Side-chain choices for a nanobody against a DUF2750 protein

The target is a DUF2750 domain-containing protein from Acinetobacter. Its site spans helices and neighbouring loops, where hydrophobic side chains lie among acidic ones.

Target sequence: MLILGKLKNNHTFWNVDYMEVTLDQVRSVFEDVRQNRMTREEASVWAFSVISASDNDSLTLIPNEKKDKVWKGIEFLGGIDLIGIPDGYLFNEEDIIIAMTELI

Starting nanobody sequence: QVQLVESGGGMVQPGGSLRLSCAASGFTSSIIFISWVRRAPGKGPEWVSTIYLRSGVTSYADSVKGRFTISRDNAKNTLYLQMNSLKPEDTALYYCATRTTVGGTGFDHWGQGTQVTVSS

Modelled complex:
């Protein structure tokens, strides 16, 4: 829970719950899903937490010059657990590989 | 609360074009993408296209690639689906849809849909 992230200045007495996200971290999440070390649902929850931090002005993307790739990865991960039509995930293994190659 | 309203449907002959609109309002945090989904008579829903709102990345079902284009007008909070080279099998009720919650199995906000009918 990041409720305390904006109550006091970041040099004050309380923890500031700012989130830093690197491109390497995004790539690791993709690989963790591919290797079944992380479920798609867990990756989506993490992606939504990054978006929430951004909405609260509590997010830093590193390095800044790669922020567009970080965003593309986060957005894909936010929907990685969607169920396709018909049954099964909307994105198959090949789609995940293409996203890793072309977005991040 | 997110509200999605589709418009622009109609009747066209095969080979024709239509442009659908999806007006989005009531944004809360955590909208990542908006998709077009269609439902033909007697069939289940079929995903058509997605646009990711921060990056602008787009994706398409194989059945519509090269014929349909999803786009967005940020100033008007409006999403478009340009449909060219329409075929009878494109006849369907077209929805825009999104997801606002994690851990769900599908889209949790839908418009009412706009009808596209392709027939001679």
């Amino acid at each position: 829970m990041l409720i305390l992230g904006k109550l006091k200045n970041n040099h004050t007495f309380w923890n500031v719950d700012y989130m830093e996200v690197t491109l390497d971290q995004v790539r690791s999440v993709f690989e963790d899903v591919r290797q079944n070390r992380m479920t798609r649902e867990e990756a989506s929850v993490w992606a939504f937490s990054v978006i929430s931090a951004s909405d609260n002005d509590s997010l830093t993307l590193i390095p800044n010059e790669k922020k567009d790739k970080v965003w593309k990865g986060i957005e894909f991960l936010g929907g990685i657990d969607l169920i396709g039509i018909p049954d099964g995930y909307l994105f198959n293994e090949e789609d995940i590989i293409i996203a890793m190659t072309e977005l991040i | 609360q997110v509200q999605l309203v589709e418009s622009g449907g109609g009747m066209v002959q095969p080979g024709g074009s239509l442009r659908l609109s999806c007006a989005a309002s009531g944004f809360t945090s955590s909208i990542i993408f908006i998709s077009w989904v269609r439902r033909a008579p007697g069939k289940g829903p079929e995903w058509v296209s997605t646009i990711y709102l921060r990056s602008g990345v787009t994706s398409y079902a194989d059945s519509v690639k090269g014929r349909f284009t999803i786009s967005r007008d940020n100033a008007k909070n409006t999403l478009y689906l340009q449909m060219n080279s329409l075929k009878p099998e494109d006849t369907a009720l077209y929805y825009c849809a999104t997801r606002t919650t994690v851990g769900g199995t599908g889209f949790d906000h839908w418009g009412q849909g706009t009808q596209v009918t392709v027939s001679s």

Nothing here is measured in the laboratory: the structures and all changes in binding are computed predictions. Residues are numbered sequentially along each chain, without an antibody numbering scheme. Each nanobody mutant is built on the best design so far and compared with it, and its mutations carry forward only if it does better.

What does Y52W do in CDR2, the second binding loop? The mutant is predicted to bind far more weakly. Tyr52 rests against target Glu75 and Phe76, whereas the tryptophan version cannot be placed reliably on the target. The larger ring may not fit that space.

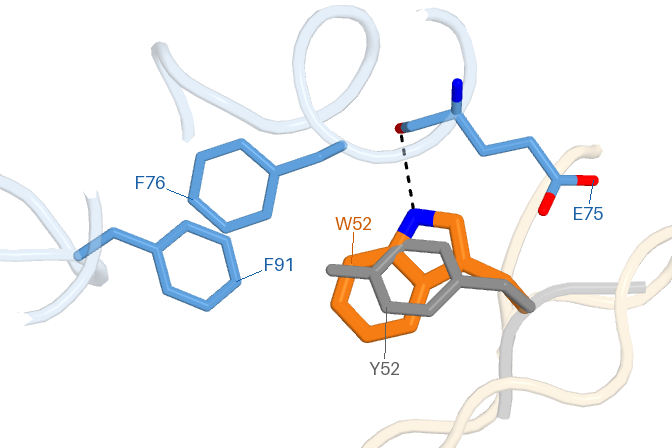
Y52W near target Glu75, Phe76 and Phe91, with the old side chain gray, the new one orange and target residues blue. Only one of the repeated predictions is pictured each time, with dashes for its possible hydrogen bonds; the text counts only contacts that most of the models share.

What about a small acid there, Y52D? This is predicted to be very harmful, and no dependable complex emerges. Aspartate removes the ring that meets target Phe76 and would put a negative charge beside target Glu75, both plausible costs.

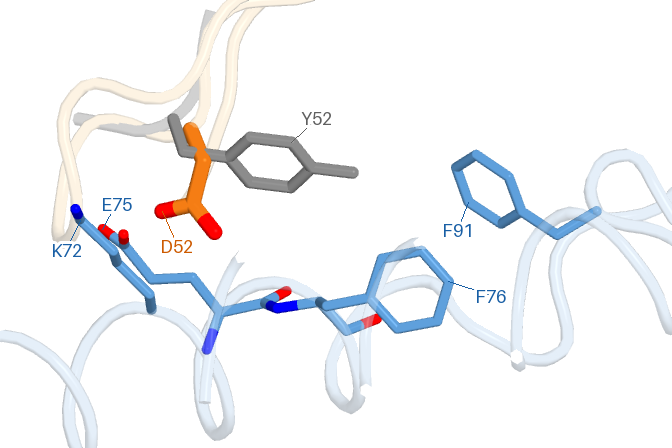
Y52D overlaid on the earlier pose, with target Lys72, Glu75, Phe76 and Phe91.

How does G106A fare in CDR3? It is predicted to be harmful. Gly106 only grazes target Leu82, and the mutant's position is uncertain, so contacts do not explain the result. The loop may need glycine's small size or backbone freedom.

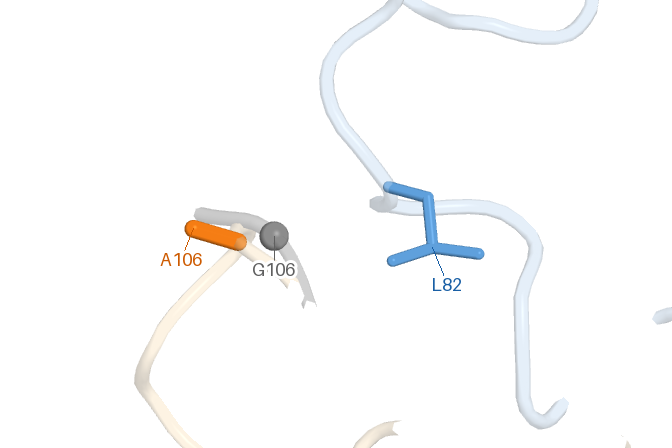
G106A beside target Leu82.

What happens with I32P/G104T, in CDR1 and CDR3? The mutant is predicted to bind more tightly and becomes the best design so far. Pro32 lies against target Phe48, Ile51 and Glu75, as isoleucine does, and Thr104, like glycine, only brushes target Asp81. Binder Phe33 gains contact with target Gly78, while binder Arg54 loses its hydrogen bond to target Ser54 and its packing against target Glu75. Proline may stiffen CDR1 usefully, but neither mutation can be credited alone.

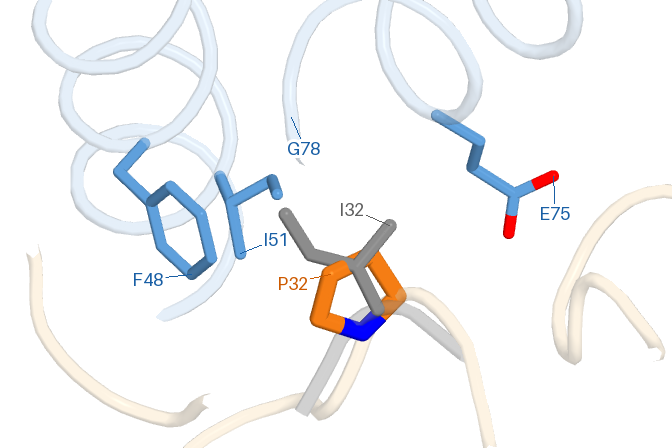
I32P with target Phe48, Ile51, Glu75 and Gly78.

What if that proline becomes asparagine, P32N? Predicted binding is far weaker. The proline's contacts with target Phe48, Ile51 and Glu75 give way to an uncertain placement. Since both isoleucine and proline pack here, the patch probably prefers a nonpolar side chain to an amide.

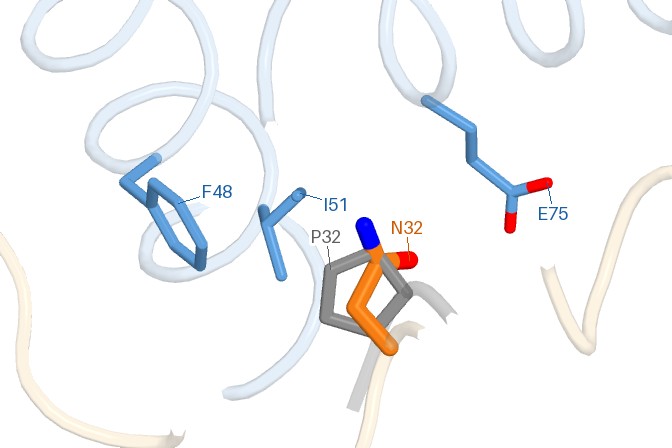
P32N with target Phe48, Ile51 and Glu75.

How does a positive charge in CDR2, Y52K, compare? It is predicted to be very harmful. Lysine could in principle pair with target Glu75, yet no convincing bound arrangement appears. A flexible chain seems a poor substitute for tyrosine's flat ring against target Glu75 and Phe76.

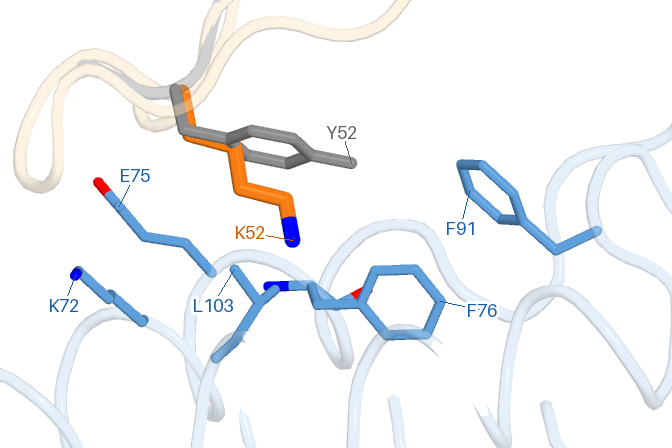
Y52K overlaid on the earlier pose, with target Lys72, Glu75, Phe76, Phe91 and Leu103.

What does S30R do in CDR1? The mutant is predicted to bind more weakly. Ser30 hydrogen-bonds to target Asp55 through both backbone and side chain, and arginine trades this for a salt bridge. An exposed charge pair on a mobile side chain may be worth less than serine's close hydrogen bonds.

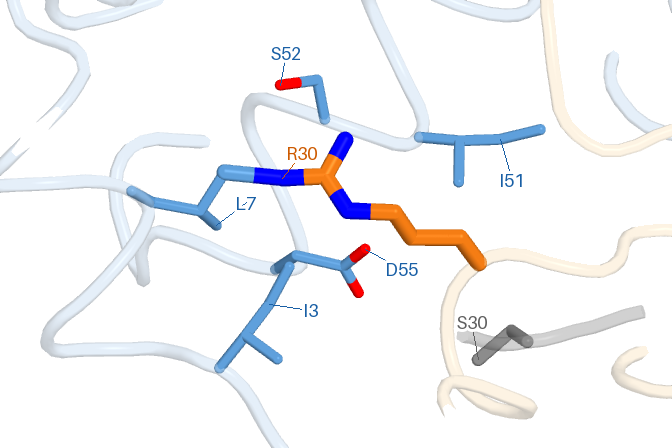
S30R with target Ile51, Ser52 and Asp55 among its neighbours.

What follows from F33A/R54K, in CDR1 and CDR2? Together they are predicted to be very harmful, leaving the complex poorly defined. Phe33 covers target Gly78, Gly79 and Leu82, while Arg54 leans on target Trp71 and makes a backbone hydrogen bond to target Glu75. Alanine probably cannot fill the space over the glycines, and lysine lacks arginine's flat end, but their shares of the loss are unknown.

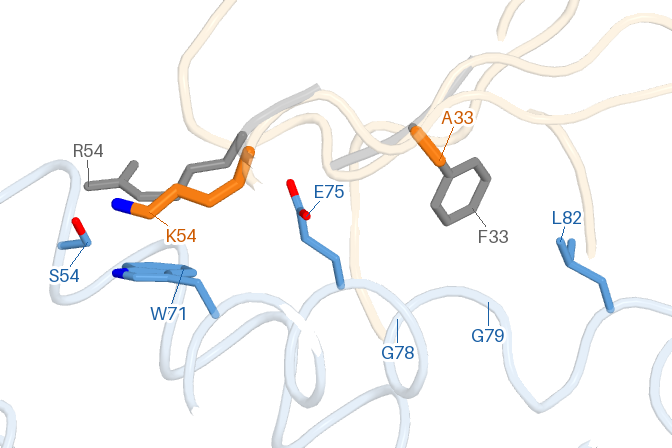
F33A/R54K overlaid on the earlier pose, with target Trp71, Glu75, Gly78, Gly79 and Leu82.

And S29R, in CDR1? This mutation is predicted to be helpful and carries forward. Ser29 makes only marginal contact with target Asp55, and Arg29 merely skims target Ser52 and Asp55. The contacts explain little, though longer-range attraction to the aspartate may contribute.

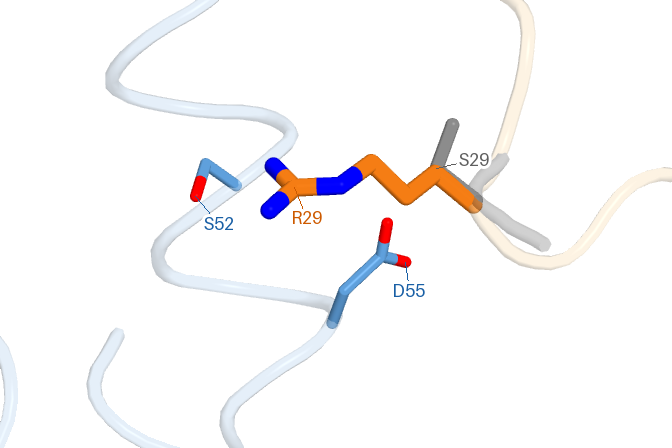
S29R near target Ser52 and Asp55.

What does a neutral amide do in CDR2, as Y52N? The mutant is predicted to bind far more weakly and has no trustworthy placement. With tryptophan, aspartate and lysine also faring badly, the surface at target Glu75 and Phe76 appears to need a ring of about tyrosine's size.

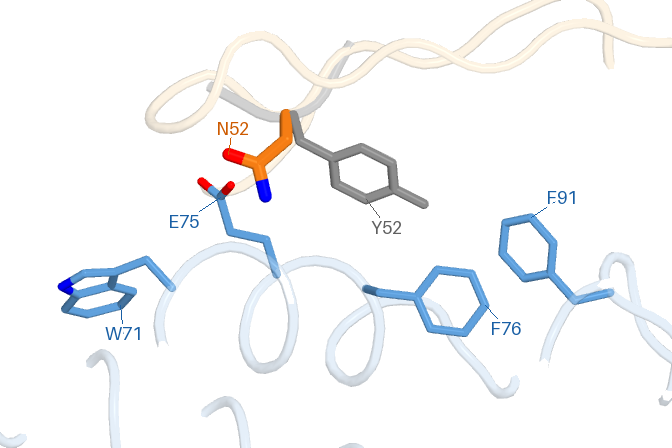
Y52N overlaid on the earlier pose, with target Trp71, Glu75, Phe76 and Phe91.

How does L53R/V57W, also in CDR2, turn out? Weaker binding is predicted. Val57 contacts target Lys72 and Leu103, whereas Trp57 reaches target Phe76, Ala99 and Leu103 and hydrogen-bonds to target Glu102. However, Arg53 lacks the backbone hydrogen bond that Leu53 makes to target Glu75, and binder Ser55 loses a hydrogen bond to the same glutamate. Those losses may outweigh the added packing, although neither mutation is tested alone.

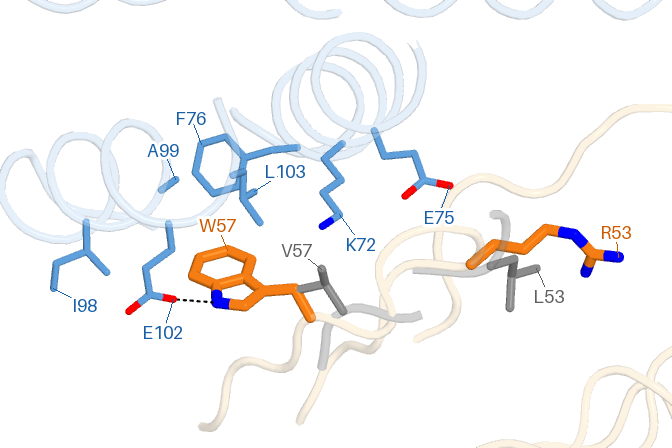
L53R/V57W with target Lys72, Glu75, Phe76, Ala99, Glu102 and Leu103.

What about the combination Y52N/R54K? It is predicted to be very harmful. It replaces the ring beside target Phe76 and the arginine against target Trp71, and how the mutant would sit is unclear. Y52N alone already carries a large penalty, so this says little about Lys54.

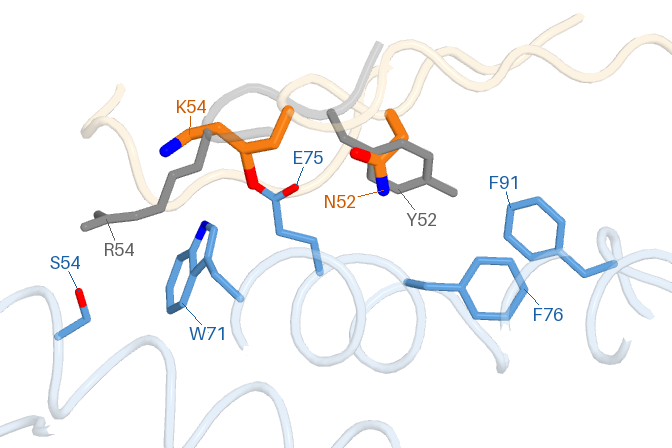
Y52N/R54K with target Ser54, Trp71, Glu75, Phe76 and Phe91.

What if CDR1 takes a hydrophobic residue, R29L? The mutant is predicted to bind more weakly. Arginine's glancing contacts with target Ser52 and Asp55 disappear, and leucine finds no lasting partner. This fits the idea that a positive charge helps here from a distance.

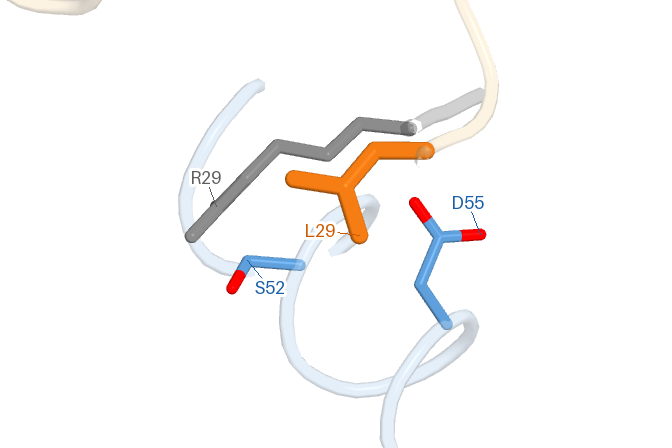
R29L near target Ser52 and Asp55.

How does V102P affect CDR3? The mutant is predicted to bind far more tightly and becomes the best design so far. Pro102 keeps valine's contacts with target Val45 and Phe48 and adds target Ser44. The adjacent backbone gains hydrogen bonds too, from binder Gly103 to target Ser44 and Asp81, and from binder Thr104 to target Asp81. Proline restricts backbone rotation, so it may hold the loop in a shape that presents these groups.

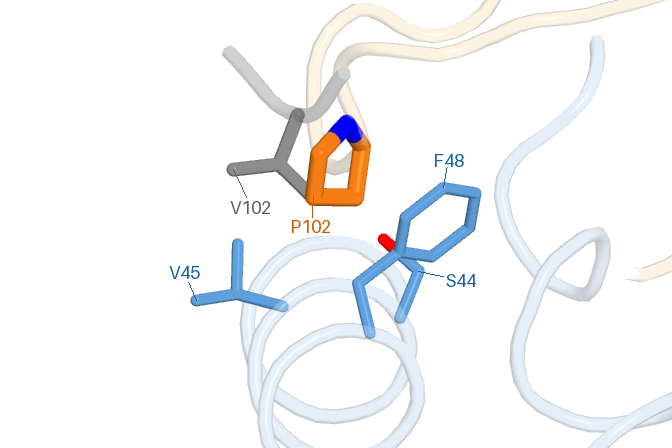
V102P with target Ser44, Val45 and Phe48.

What comes of F33M/R99S, in CDR1 and CDR3? Predicted binding is much weaker. Met33 retains contact with target Leu82 but not with target Gly78 or Gly79. Arg99 packs against target Phe48 and Leu82, hydrogen-bonds to the backbone of target Gly78 and forms a salt bridge with target Asp81, whereas serine scarcely reaches the surface. Binder Gly103 and Thr105 also lose backbone hydrogen bonds, though binder Pro32 gains contact with target Gly78. Both mutations plausibly contribute.

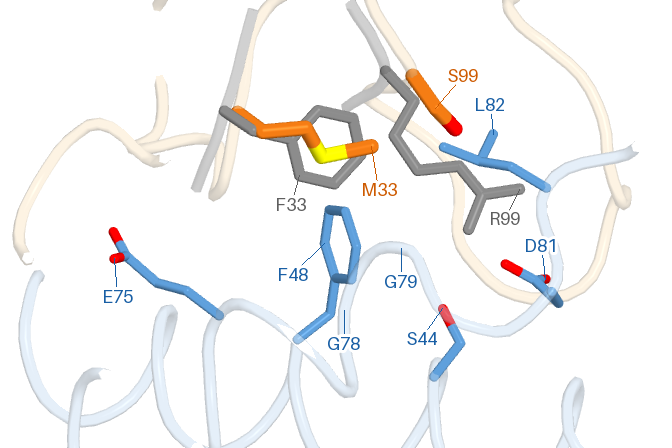
F33M/R99S with target Phe48, Gly78, Gly79, Asp81 and Leu82.

What is the effect of I31N in CDR1? It is predicted to be very harmful. Neither residue touches the target consistently, so direct contacts offer no explanation. Elsewhere, binder Leu53 loses its backbone hydrogen bond to target Glu75, and binder Arg54 gains a hydrogen bond to target Ser54. Ile31 may support the loops from within the nanobody.

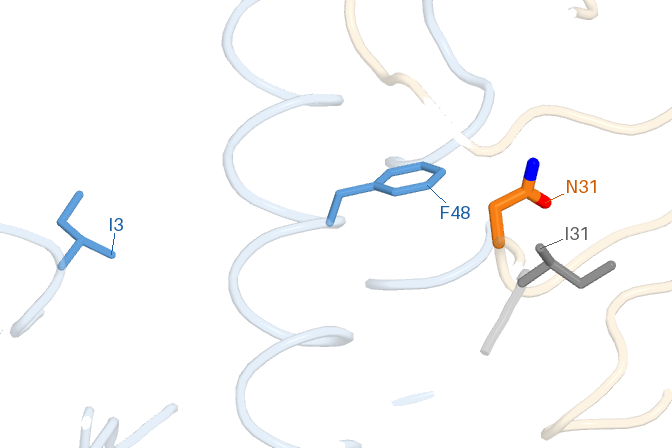
I31N with target Ile3 and Phe48.

What does R29G/R54Y do across CDR1 and CDR2? The mutant is predicted to bind far more weakly. Gly29, like arginine, only brushes target Asp55. Tyr54 keeps the contact with target Trp71 and the backbone bond to target Glu75, adding packing on that glutamate and a hydrogen bond to target Asp68. In CDR3, Pro102 and Gly103 lose their hold on target Ser44, while Arg99 bonds to it and leaves target Leu82. This rearrangement, or removing two positive charges near an acidic surface, may account for the loss.

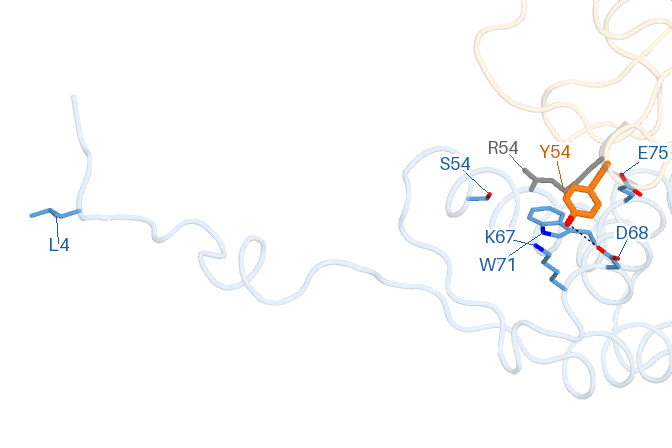
R54Y with target Ser54, Asp68, Trp71 and Glu75 among its neighbours.

The best design overall carries S29R/I32P/V102P/G104T. It is predicted to bind far more tightly than the starting nanobody, and its interface is modelled with confidence.

Final nanobody sequence: QVQLVESGGGMVQPGGSLRLSCAASGFTRSIPFISWVRRAPGKGPEWVSTIYLRSGVTSYADSVKGRFTISRDNAKNTLYLQMNSLKPEDTALYYCATRTTPGTTGFDHWGQGTQVTVSS

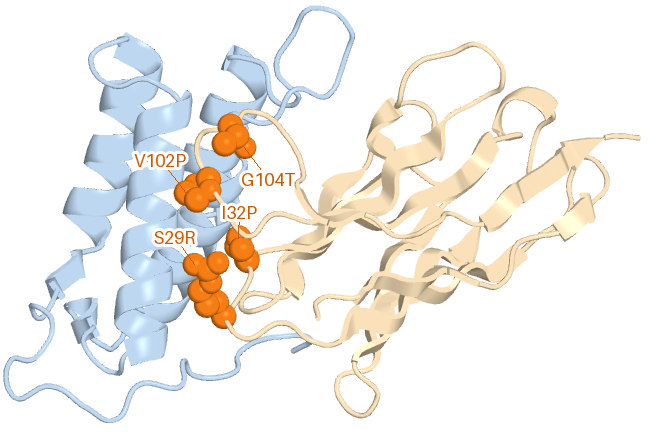
The whole final complex, with the target pale blue, the nanobody pale orange and side chains that differ from the start as orange spheres.

For this target, the predictions favor close-fitting rings surrounded by hydrogen bonds to acidic residues. In CDR1, that means a small hydrogen-bonding Ser30 at target Asp55, a nonpolar residue at 32 against target Phe48 and Ile51, and a positive Arg29 at the edge. In CDR2, they favor Tyr52 against target Glu75 and Phe76, with binder residues 53 to 55 bonding to that glutamate. In CDR3, they favor Pro102 on target Ser44, Val45 and Phe48, with the following backbone bonded to target Asp81 and Ile83. The binder's aromatic Phe33 and its long, charged Arg54 and Arg99 also look worth keeping, though the evidence comes only from paired mutations.

The predictions argue against larger, charged or small polar replacements for binder Tyr52, and against asparagine at 31 or 32, leucine at 29, arginine at 30 and alanine at 106. They also caution against adding side-chain contacts at the expense of existing backbone hydrogen bonds.